# Reading a Nanobody Interface: Design Rounds Against a DUF1871 Family Protein

The target is a DUF1871 family protein from Peribacillus.

Target sequence: MAEDLYSQVQKLLENWDPFEVGADGYETEIAECMQAIYEVDSVEELSAKIINIYEFSFGEVIKIEDAKKIAAEILLLKEQSSCS

Starting nanobody, numbered sequentially along the chain: QVQLQESGGGLVQAGGSLRLSCAASGTIFRRYKMGWYRQAPGKERELVAGINSGGNTLYADSVKGRFTISRDNAKNTVYLQMNSLKPEDTAVYYCAVKGLGPGSSGKYYDYWGQGTQVTVSS

Modelled complex:
């Protein structure tokens, strides 16, 4: 059985580490991203939510290109999970 | 070592109010975000309300207009005023604080409380 979607996204975001603060520094952001992925289905929408979530927590704005890249990876995992 | 102590939970009738408090003990060298999350049985933990270092707040859509987050930086305490409570607000409510630990340059930590039960009866 493949890992559930939450675990796959958690691993992805912990390894992404956009502010280089270590894997343990994103627990609240990961929880908030998981809420967001069930609300939207596009790279544009998810990347916007990711930018807002991380800016709220860290006071820094992730570059749109980086946010779109991670959003696309998350949506691919979501798509693969629904096919499994 | 940071410890968070939630208080103010309990049993209340629908339409009622509760005020949750979360006091931090120990050293937090810099705070970036404080917030409340909740988890009902069989569900994932979800954000209820957050307040960041700039004083900005955010709320889950399900609680907007009913809940208010605030903080007292001098006491390292965050509050959640919950009004017009509904049975679907029943959950364990956890406080979380994001901050820098001692001796760290750029290391962020999420500190979690043990949770306080809120039960709203119809």
């Amino acid at each position: 059985m493949a890992e559930d979607l939450y675990s796959q996204v958690q691993k992805l975001l912990e390894n992404w580490d956009p502010f280089e603060v270590g894997a343990d520094g994103y627990e609240t952001e990961i929880a908030e991203c998981m809420q967001a992925i069930y609300e939207v289905d596009s790279v544009e929408e998810l990347s916007a939510k990711i930018i807002n979530i991380y800016e709220f927590s860290f006071g820094e704005v992730i570059k749109i290109e980086d946010a779109k890249k991670i959003a696309a990876e998350i949506l691919l995992l979501k798509e693969q999970s629904s096919c499994s | 070592q940071v410890q968070l102590q939630e208080s103010g939970g309990g049993l209340v009738q629908a339409g009622g109010s509760l005020r949750l408090s979360c006091a931090a003990s120990g050293t937090i060298f810099r705070r970036y975000k404080m917030g409340w999350y909740r988890q009902a049985p069989g569900k994932e933990r979800e954000l209820v309300a957050g307040i960041n270092s700039g004083g900005n707040t955010l709320y889950a859509d399900s609680v907007k207009g009913r809940f208010t987050i605030s903080r007292d930086n001098a006491k390292n305490t965050v509050y959640l005023q919950m009004n017009s409570l509904k049975p679907e607000d029943t959950a364990v409510y956890y406080c979380a604080v994001k901050g820098l630990g001692p001796g760290s340059s750029g290391k962020y930590y999420d500190y979690w409380g043990q949770g306080t039960q809120v039960t709203v009866s119809s």

Every structure here, and every statement about better or worse binding, comes from computation; nothing has been measured in a laboratory.

## Round 1: L58Q and S104G

What is the verdict on L58Q together with S104G? Beneficial, by a large predicted margin, so both substitutions enter the template. Position 58 sits in CDR2, where the starting Leu58 packs against the target's Phe56. Gln58 still packs there, but swaps a greasy side chain for a polar one. Position 104, in CDR3, has no steady contact with the target as Ser or as Gly. Elsewhere, the binder's framework Trp112 now also packs on target Glu27. These small changes do not account for so large a gain, and the pair arrives together, so neither substitution can claim it.

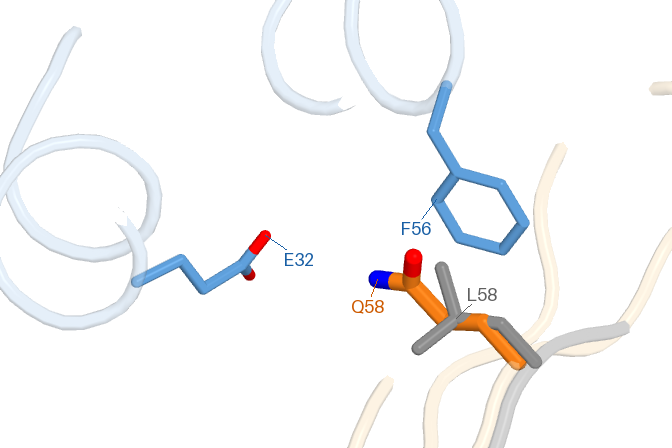
Close-up of L58Q near target Glu32 and Phe56, with the old side chain in gray, the new one in orange and the target's residues in blue. Dashes in these pictures mark polar contacts in a single prediction; the text counts only contacts that most of the models share.

## Round 2: K98R and Y108W

Is the binder with K98R and Y108W likely to be stickier toward the target? No, it is predicted to be far less sticky, and the template stands. Both positions are in CDR3. In the template, Lys98 forms a salt bridge with target Glu29, hydrogen-bonds to the backbone of target Gly25 and packs on target Phe58. Tyr108 packs on the target's Val21 and Phe58. With the substitutions, the model cannot place the binder reliably, so no new contacts can be read. Arg keeps the positive charge of Lys, and Trp keeps an aromatic ring, so the likelier problem is size: both newcomers are bulkier.

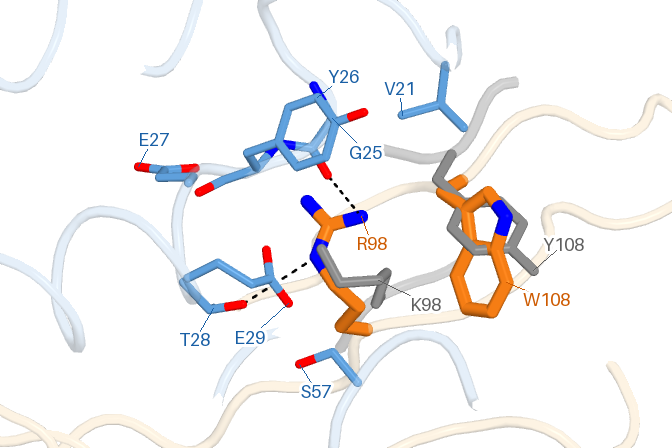
Close-up of K98R and Y108W, with target residues including Val21, Gly25, Glu29 and Ser57.

## Round 3: I51F, N56R, T57L and Y108F

Is this a worse binder after I51F, N56R, T57L and Y108F than the template is? Yes, much worse by prediction, and none of the four is kept. Ile51, Asn56 and Thr57 belong to CDR2, and each only grazes target Phe56. Tyr108 in CDR3 does more, packing on target Val21 and Phe58. The altered binder has no dependable modelled position, which leaves the cause open. Y108F removes just a hydroxyl, while the CDR2 changes bring in larger side chains beside Phe56, so crowding there is one possible reason.

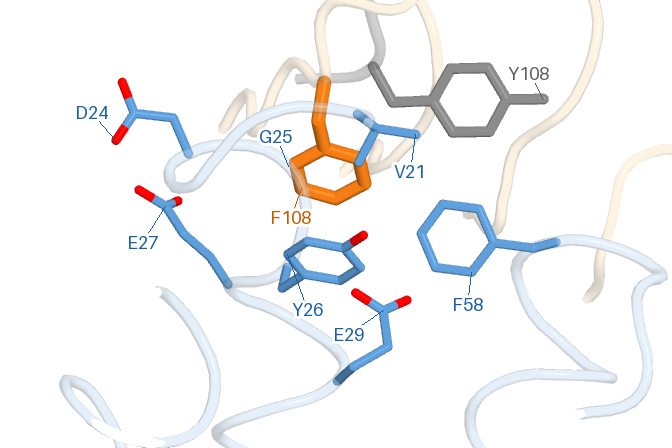
Close-up of Y108F, laid onto the earlier design's pose, near target residues including Val21, Gly25 and Phe58.

## Round 4: K33H, N56S, Q58D and Y109D

Is binding lost with K33H, N56S, Q58D and Y109D? Yes, a large decline is predicted, and the template is unchanged. Lys33, in CDR1, is among the busiest binder residues: it forms salt bridges with target Glu29 and Glu32, hydrogen-bonds to target Thr28 and Ser57, and packs on Phe56 and Ser57. In CDR2, Asn56 grazes target Phe56 and Gln58 packs on it, while Tyr109 in CDR3 packs on target Asp24. No trustworthy arrangement emerges for the new version. The likely trouble is charge: His is a weaker positive partner than Lys, and two new Asp residues face an acidic surface.

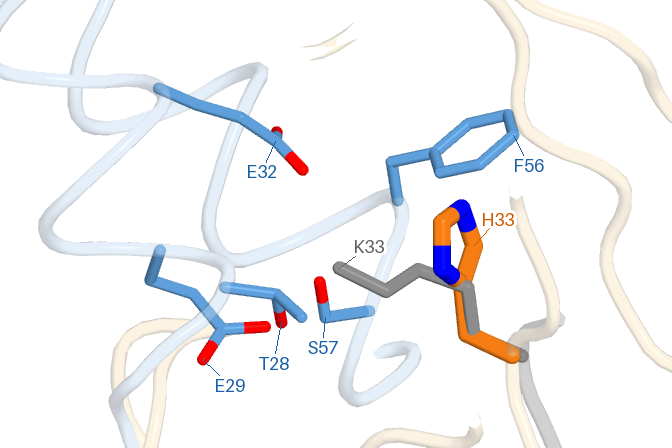
Close-up of K33H, laid onto the earlier design's pose, with target Thr28, Glu29, Glu32, Phe56 and Ser57.

## Round 5: N56G, K98H, Y108G and Y109S

What is the verdict on N56G, K98H, Y108G and Y109S? Detrimental, with a large predicted loss, so all four are dropped. Three of them fall in CDR3, where Lys98 pairs with target Glu29, Tyr108 packs on target Val21 and Phe58, and Tyr109 packs on target Asp24. The fourth, at Asn56 in CDR2, alters only a glancing contact with target Phe56. The model gives no firm placement afterward. Exchanging two Tyr side chains for Gly and Ser strips away much of the packing surface, which probably hurts, though the round cannot separate that from the loss of Lys98.

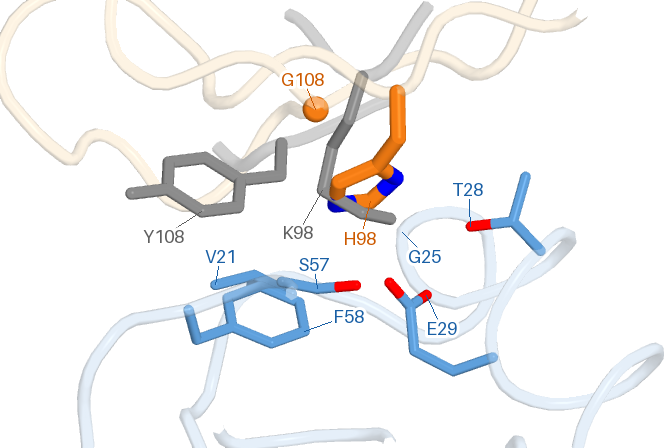
Close-up of K98H and Y108G, with target residues including Val21, Gly25, Glu29 and Phe58.

## Round 6: G50S and D110E

Is the binder with G50S and D110E likely to be stickier toward the target? No, far less sticky according to the model, and neither change is adopted. Gly50, in CDR2, just brushes target Phe56. Asp110, in CDR3, hydrogen-bonds to the backbone of target Glu27 and Thr28 and packs on both residues, even though its negative charge lies close to Glu27 and Glu29. Once again the substituted binder cannot be positioned with any assurance. Glu has the same charge as Asp but a longer side chain, so the fit at position 110 may depend on length as well as charge.

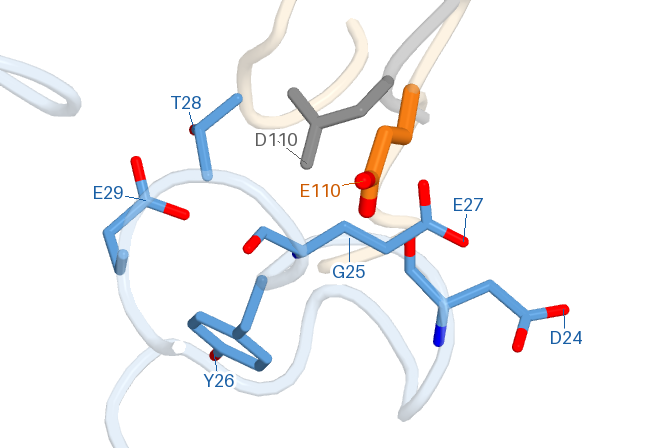
Close-up of D110E, laid onto the earlier design's pose, with target residues including Glu27, Thr28 and Glu29.

## Round 7: I51W and K98T

Is this a worse binder after I51W and K98T than the template is? Yes, the prediction makes it far worse, and the template carries on as before. Ile51 in CDR2 makes only slight contact with target Phe56, and Trp is much larger. Lys98 in CDR3 holds the salt bridge to target Glu29 and the hydrogen bond to the backbone of Gly25. The model finds no settled pose for the pair. Thr has no charge, so it cannot replace the salt bridge, and that is a plausible part of the loss.

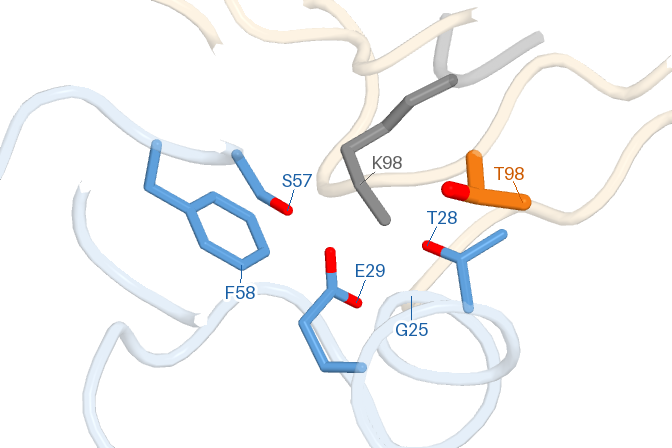
Close-up of K98T, laid onto the earlier design's pose, with target Gly25, Thr28, Glu29, Ser57 and Phe58.

## Round 8: Q58D and K107R

Is binding lost with Q58D and K107R? Yes, it is expected to fall sharply, and both are set aside. Gln58 in CDR2 packs on target Phe56, with target Glu32 nearby. Lys107 in CDR3 packs on target Val21. The modelled complex becomes too uncertain to show what replaces these contacts. K107R preserves the positive charge, whereas Q58D introduces a negative one on the side facing Glu32. Repulsion there is a reasonable suspicion, but not a demonstrated cause.

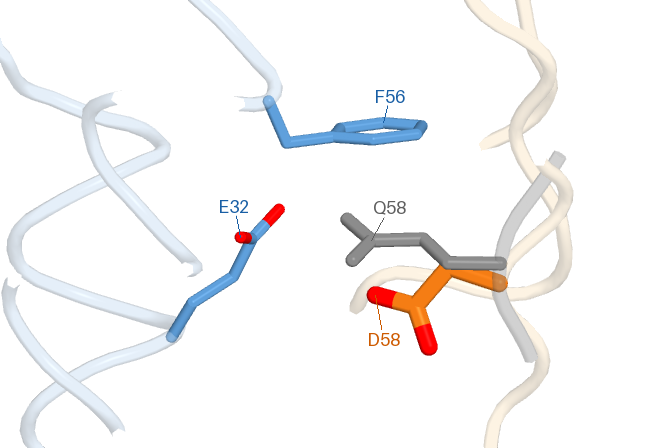
Close-up of Q58D near target Glu32 and Phe56.

## Round 9: I51F, T57M, Y108F and D110T

What is the verdict on I51F, T57M, Y108F and D110T? Detrimental, by a plain predicted margin, so the template holds. This time the binder keeps a readable pose. In CDR2, Phe51 and Met57 graze target Phe56 just as Ile51 and Thr57 did. In CDR3, Phe108 still packs on target Val21 and Phe58. The visible change is at position 110: Asp110 hydrogen-bonds to the backbone of target Glu27 and Thr28, while Thr110 makes only faint contact with those residues. Losing these hydrogen bonds probably explains much of the decline, even though some like-charge strain goes with them.

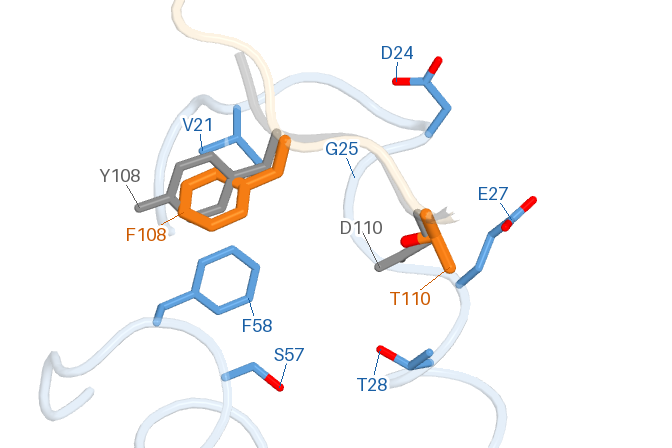
Close-up of D110T and Y108F, with target residues including Val21, Glu27, Thr28 and Phe58.

## Round 10: K107F and Y108F

Is the binder with K107F and Y108F likely to be stickier toward the target? No, much less sticky by prediction, and neither is carried forward. These CDR3 neighbors both pack on target Val21, and Tyr108 reaches target Phe58 too. After the change, their positions against the target cannot be read with confidence. Y108F is a modest substitution, but K107F trades a charged side chain for a bulky aromatic one. That loss of charge may matter beside an acidic target, though the pair is never split.

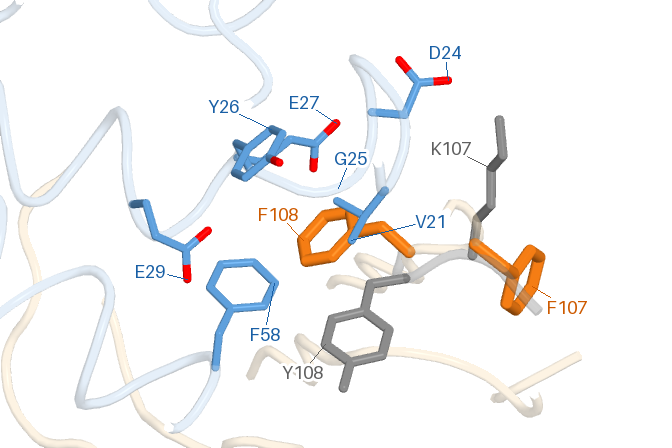
Close-up of Y108F and K107F, laid onto the earlier design's pose, with target residues including Val21, Asp24 and Phe58.

## Round 11: N56S, Q58L, G104S and Y109S

Is this a worse binder after N56S, Q58L, G104S and Y109S than the template is? Yes, far worse in the model, and the template remains. Two of these changes, Q58L and G104S, restore the starting residues. Gln58 packs on target Phe56, Asn56 skims the same residue, Tyr109 packs on target Asp24, and Gly104 has no steady contact. No reliable pose follows. The result agrees with the gain seen when Gln58 and Gly104 first came in, but Y109S also removes an aromatic side chain, so the blame cannot be divided.

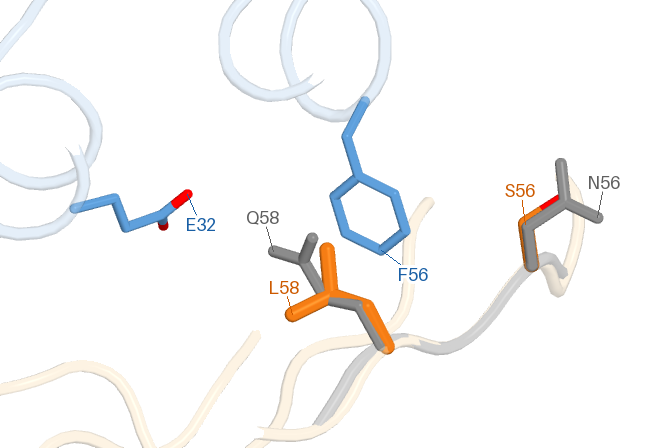
Close-up of Q58L and N56S, laid onto the earlier design's pose, near target Glu32 and Phe56.

## Round 12: K33G, T57I, Q58R and Y108F

Is binding lost with K33G, T57I, Q58R and Y108F? Yes, the computed decline is large, and the template does not change. The pose is readable, and it shows gains as well as losses. Arg58 adds a salt bridge to target Glu32 while still packing on Phe56. Phe108 keeps its packing and gains a backbone-to-backbone hydrogen bond with target Gly25, and the binder's Lys98 adds one to target Thr28. Ile57 merely grazes Phe56, as Thr57 did. Gly33, however, has no steady contact at all. Losing the charged Lys33 side chain likely outweighs the new contacts.

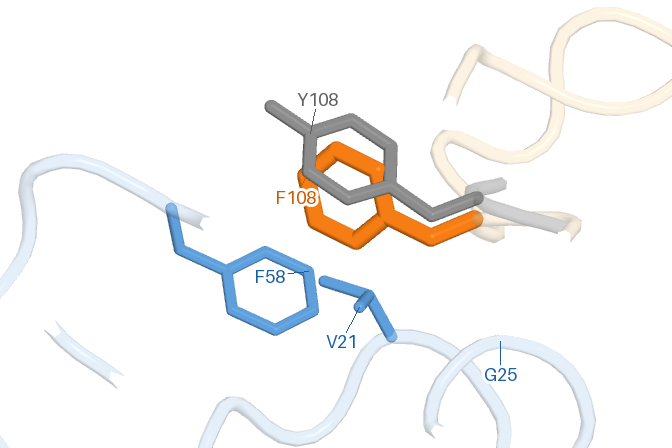
Close-up of Y108F with target Val21, Gly25 and Phe58.

## Round 13: G50L, N56R, A96T and Y108L

What is the verdict on G50L, N56R, A96T and Y108L? Detrimental, and heavily so by prediction; all four are discarded. In CDR2, Leu50 and Arg56 now pack on target Phe56, which Gly50 and Asn56 only grazed. In CDR3, Thr96 touches target Thr28 as lightly as Ala96 did. Leu108 keeps its packing on target Phe58 but loses Val21, and neighboring Lys107 loses Val21 as well. The extra CDR2 packing evidently does not compensate. Leu lacks the aromatic ring of Tyr, which may weaken the hold on Val21.

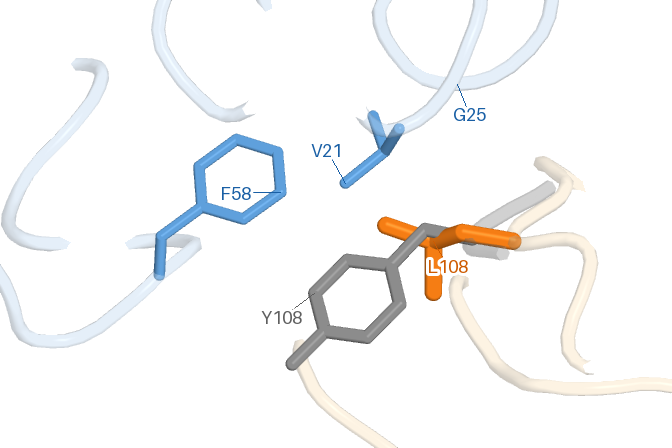
Close-up of Y108L with target Val21, Gly25 and Phe58.

## Round 14: G50F, N56D, Y109L and D110A

Is the binder with G50F, N56D, Y109L and D110A likely to be stickier toward the target? No, it is predicted to be far less sticky, and the template is retained. Gly50 and Asn56 sit lightly against target Phe56, Tyr109 packs on target Asp24, and Asp110 hydrogen-bonds to the backbone of target Glu27 and Thr28. The new binder has no well-defined modelled placement. Ala110 cannot make side-chain hydrogen bonds, a likely contributor to the loss, although three other changes accompany it.

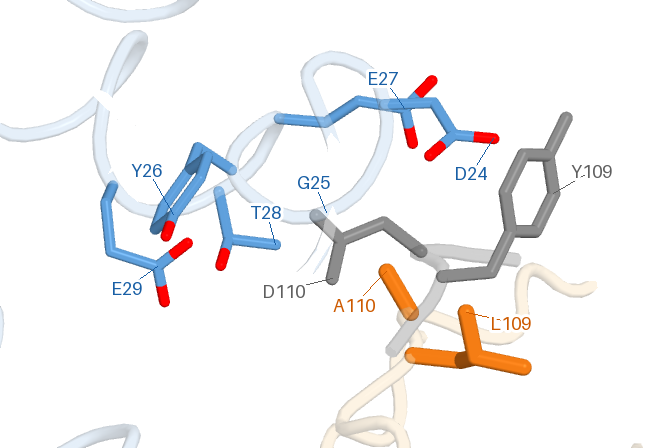
Close-up of D110A and Y109L, with target residues including Asp24, Glu27, Thr28 and Glu29.

## Round 15: Y32Q, N56T, S105R and Y108R

Is this a worse binder after Y32Q, N56T, S105R and Y108R than the template is? No, it is predicted to bind better, by a plain margin, and all four join the template. Position 32 in CDR1 and position 105 in CDR3 have no steady target contact before or after. In CDR2, Thr56 packs on target Phe56, where Asn56 only grazed it. In CDR3, Arg108 gives up Phe58 but still packs on Val21, and its backbone hydrogen-bonds with the backbone of target Val21 and Gly25. Lys107 loosens its packing on Val21. Added positive charge may suit this acidic target, but no single change can be credited.

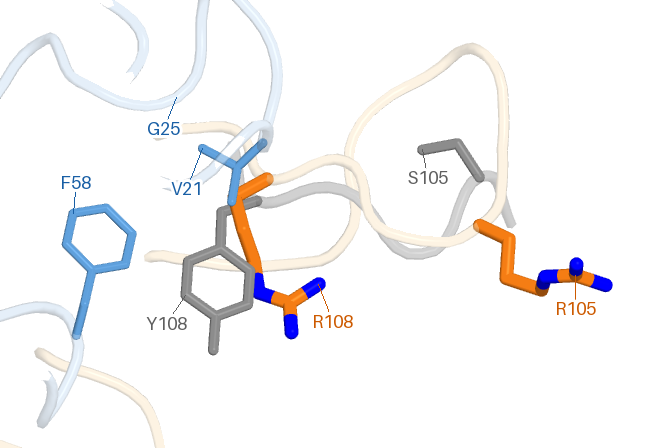
Close-up of Y108R and S105R, with target Val21, Gly25 and Phe58.

## Round 16: K33A, Q58R, K107R and R108K

Is binding lost with K33A, Q58R, K107R and R108K? Yes, a steep decline is predicted, and the template keeps its residues. Some contacts improve: Arg58 forms a salt bridge with target Glu32, Arg107 hydrogen-bonds to the backbone of target Val21, and Lys98 adds a hydrogen bond to target Thr28. Lys108 trades its Val21 contacts for packing on Phe58. Against this, Ala33 only brushes target Phe56 and Ser57, and in CDR2 both the hydrogen bond from Asn52 to the backbone of Phe56 and the packing of Thr56 disappear. The missing charge at position 33 is the likeliest weakness.

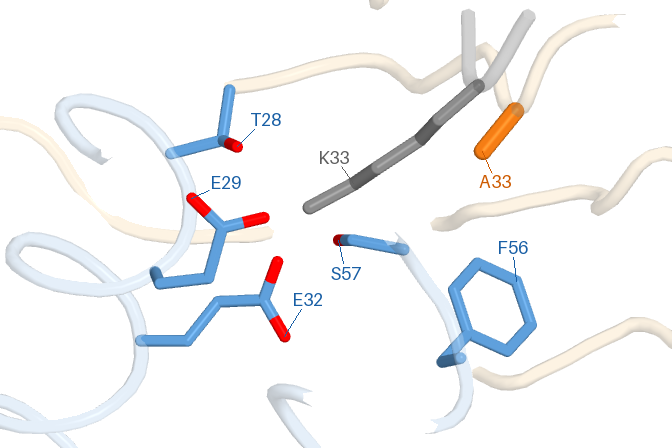
Close-up of K33A with target Thr28, Glu29, Glu32, Phe56 and Ser57.

## Round 17: R30G, L100R, P102G and K107R

What is the verdict on R30G, L100R, P102G and K107R? Beneficial, by a plain predicted margin, and all four are carried forward. Position 30 in CDR1 and positions 100 and 102 in CDR3 show no steady target contact in either version. Lys107 grazes target Val21 and Gly22; Arg107 does the same and also brushes Asp24. A positive side chain near an acidic one is sensible chemistry, but so slight a contact hardly explains the improvement, and the four changes are not tested apart.

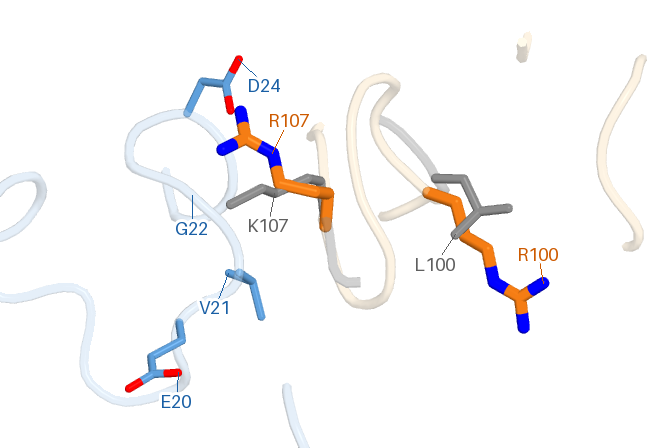
Close-up of K107R and L100R, with target Glu20, Val21, Gly22 and Asp24.

## Round 18: N52E, T57W, K98P and Y109K

Is the binder with N52E, T57W, K98P and Y109K likely to be stickier toward the target? No, far less sticky by prediction, and the template stays as it is. In CDR2, Asn52 hydrogen-bonds to the backbone of target Phe56 and packs on it, while Thr57 barely meets the same residue. In CDR3, Lys98 pairs with target Glu29 and Tyr109 packs on target Asp24. The model offers no secure pose for the substituted binder. Pro98 has no charge to offer Glu29, which probably contributes.

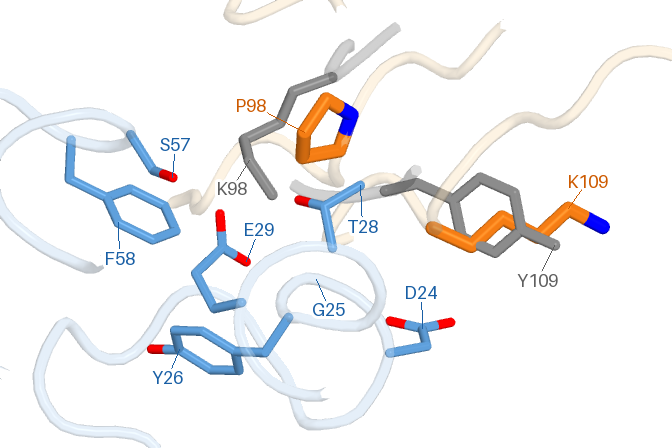
Close-up of K98P and Y109K, laid onto the earlier design's pose, with target residues including Asp24, Gly25, Glu29 and Phe58.

## The finished design

The template left by round 17 is the overall best, and it is predicted to bind far better than the starting nanobody.

Final nanobody sequence: QVQLQESGGGLVQAGGSLRLSCAASGTIFGRQKMGWYRQAPGKERELVAGINSGGTTQYADSVKGRFTISRDNAKNTVYLQMNSLKPEDTAVYYCAVKGRGGGGRGRRYDYWGQGTQVTVSS

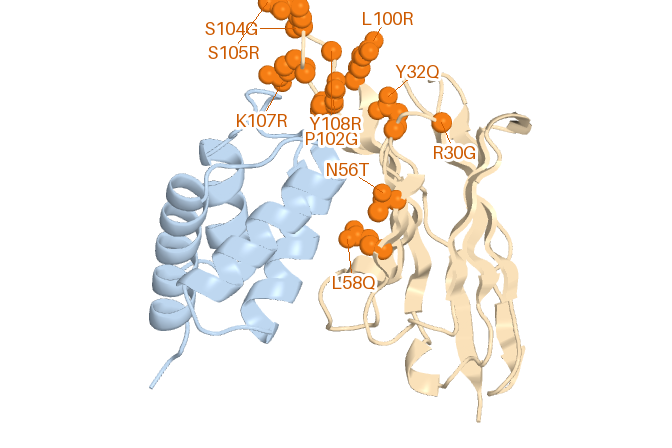
The whole final complex, with the target in pale blue, the binder in pale orange and the side chains that differ from the start as orange spheres.

## What this target wants from a binder

The predictions favor positive charge facing the target's acidic helix. Lys33 and Lys98 carry most of it, reaching Glu29, and Lys33 also reaches Glu32. Every replacement tried at either position falls in a losing round, including K98R, which keeps the charge. Other changes always come along, so the case for Lys is strong but not isolated.

Asp110 is the useful exception to the charge rule. Its hydrogen bonds to the backbone of Glu27 and Thr28 appear to repay the nearby like charge, and Glu, Thr and Ala all accompany losses.

Around target Phe56, the predictions favor modest polar side chains: Asn52, Thr56 and Gln58. Asp or Leu at position 58 appears only in losing rounds. Arg58 gains a salt bridge, but is tested only alongside the loss of Lys33. Bulky additions at positions 50, 51 and 57 never appear in a winning round.

Near target Val21, Arg108 belongs to a winning combination, while Phe, Trp, Leu, Gly and Lys there do not. Tyr109, against Asp24, is best left alone on present evidence. Arg107 has a mixed record that depends on its companions.

Above all, a new contact does not make up for a lost anchor. Some gains also come with changes that scarcely touch the target, and the contacts leave those unexplained.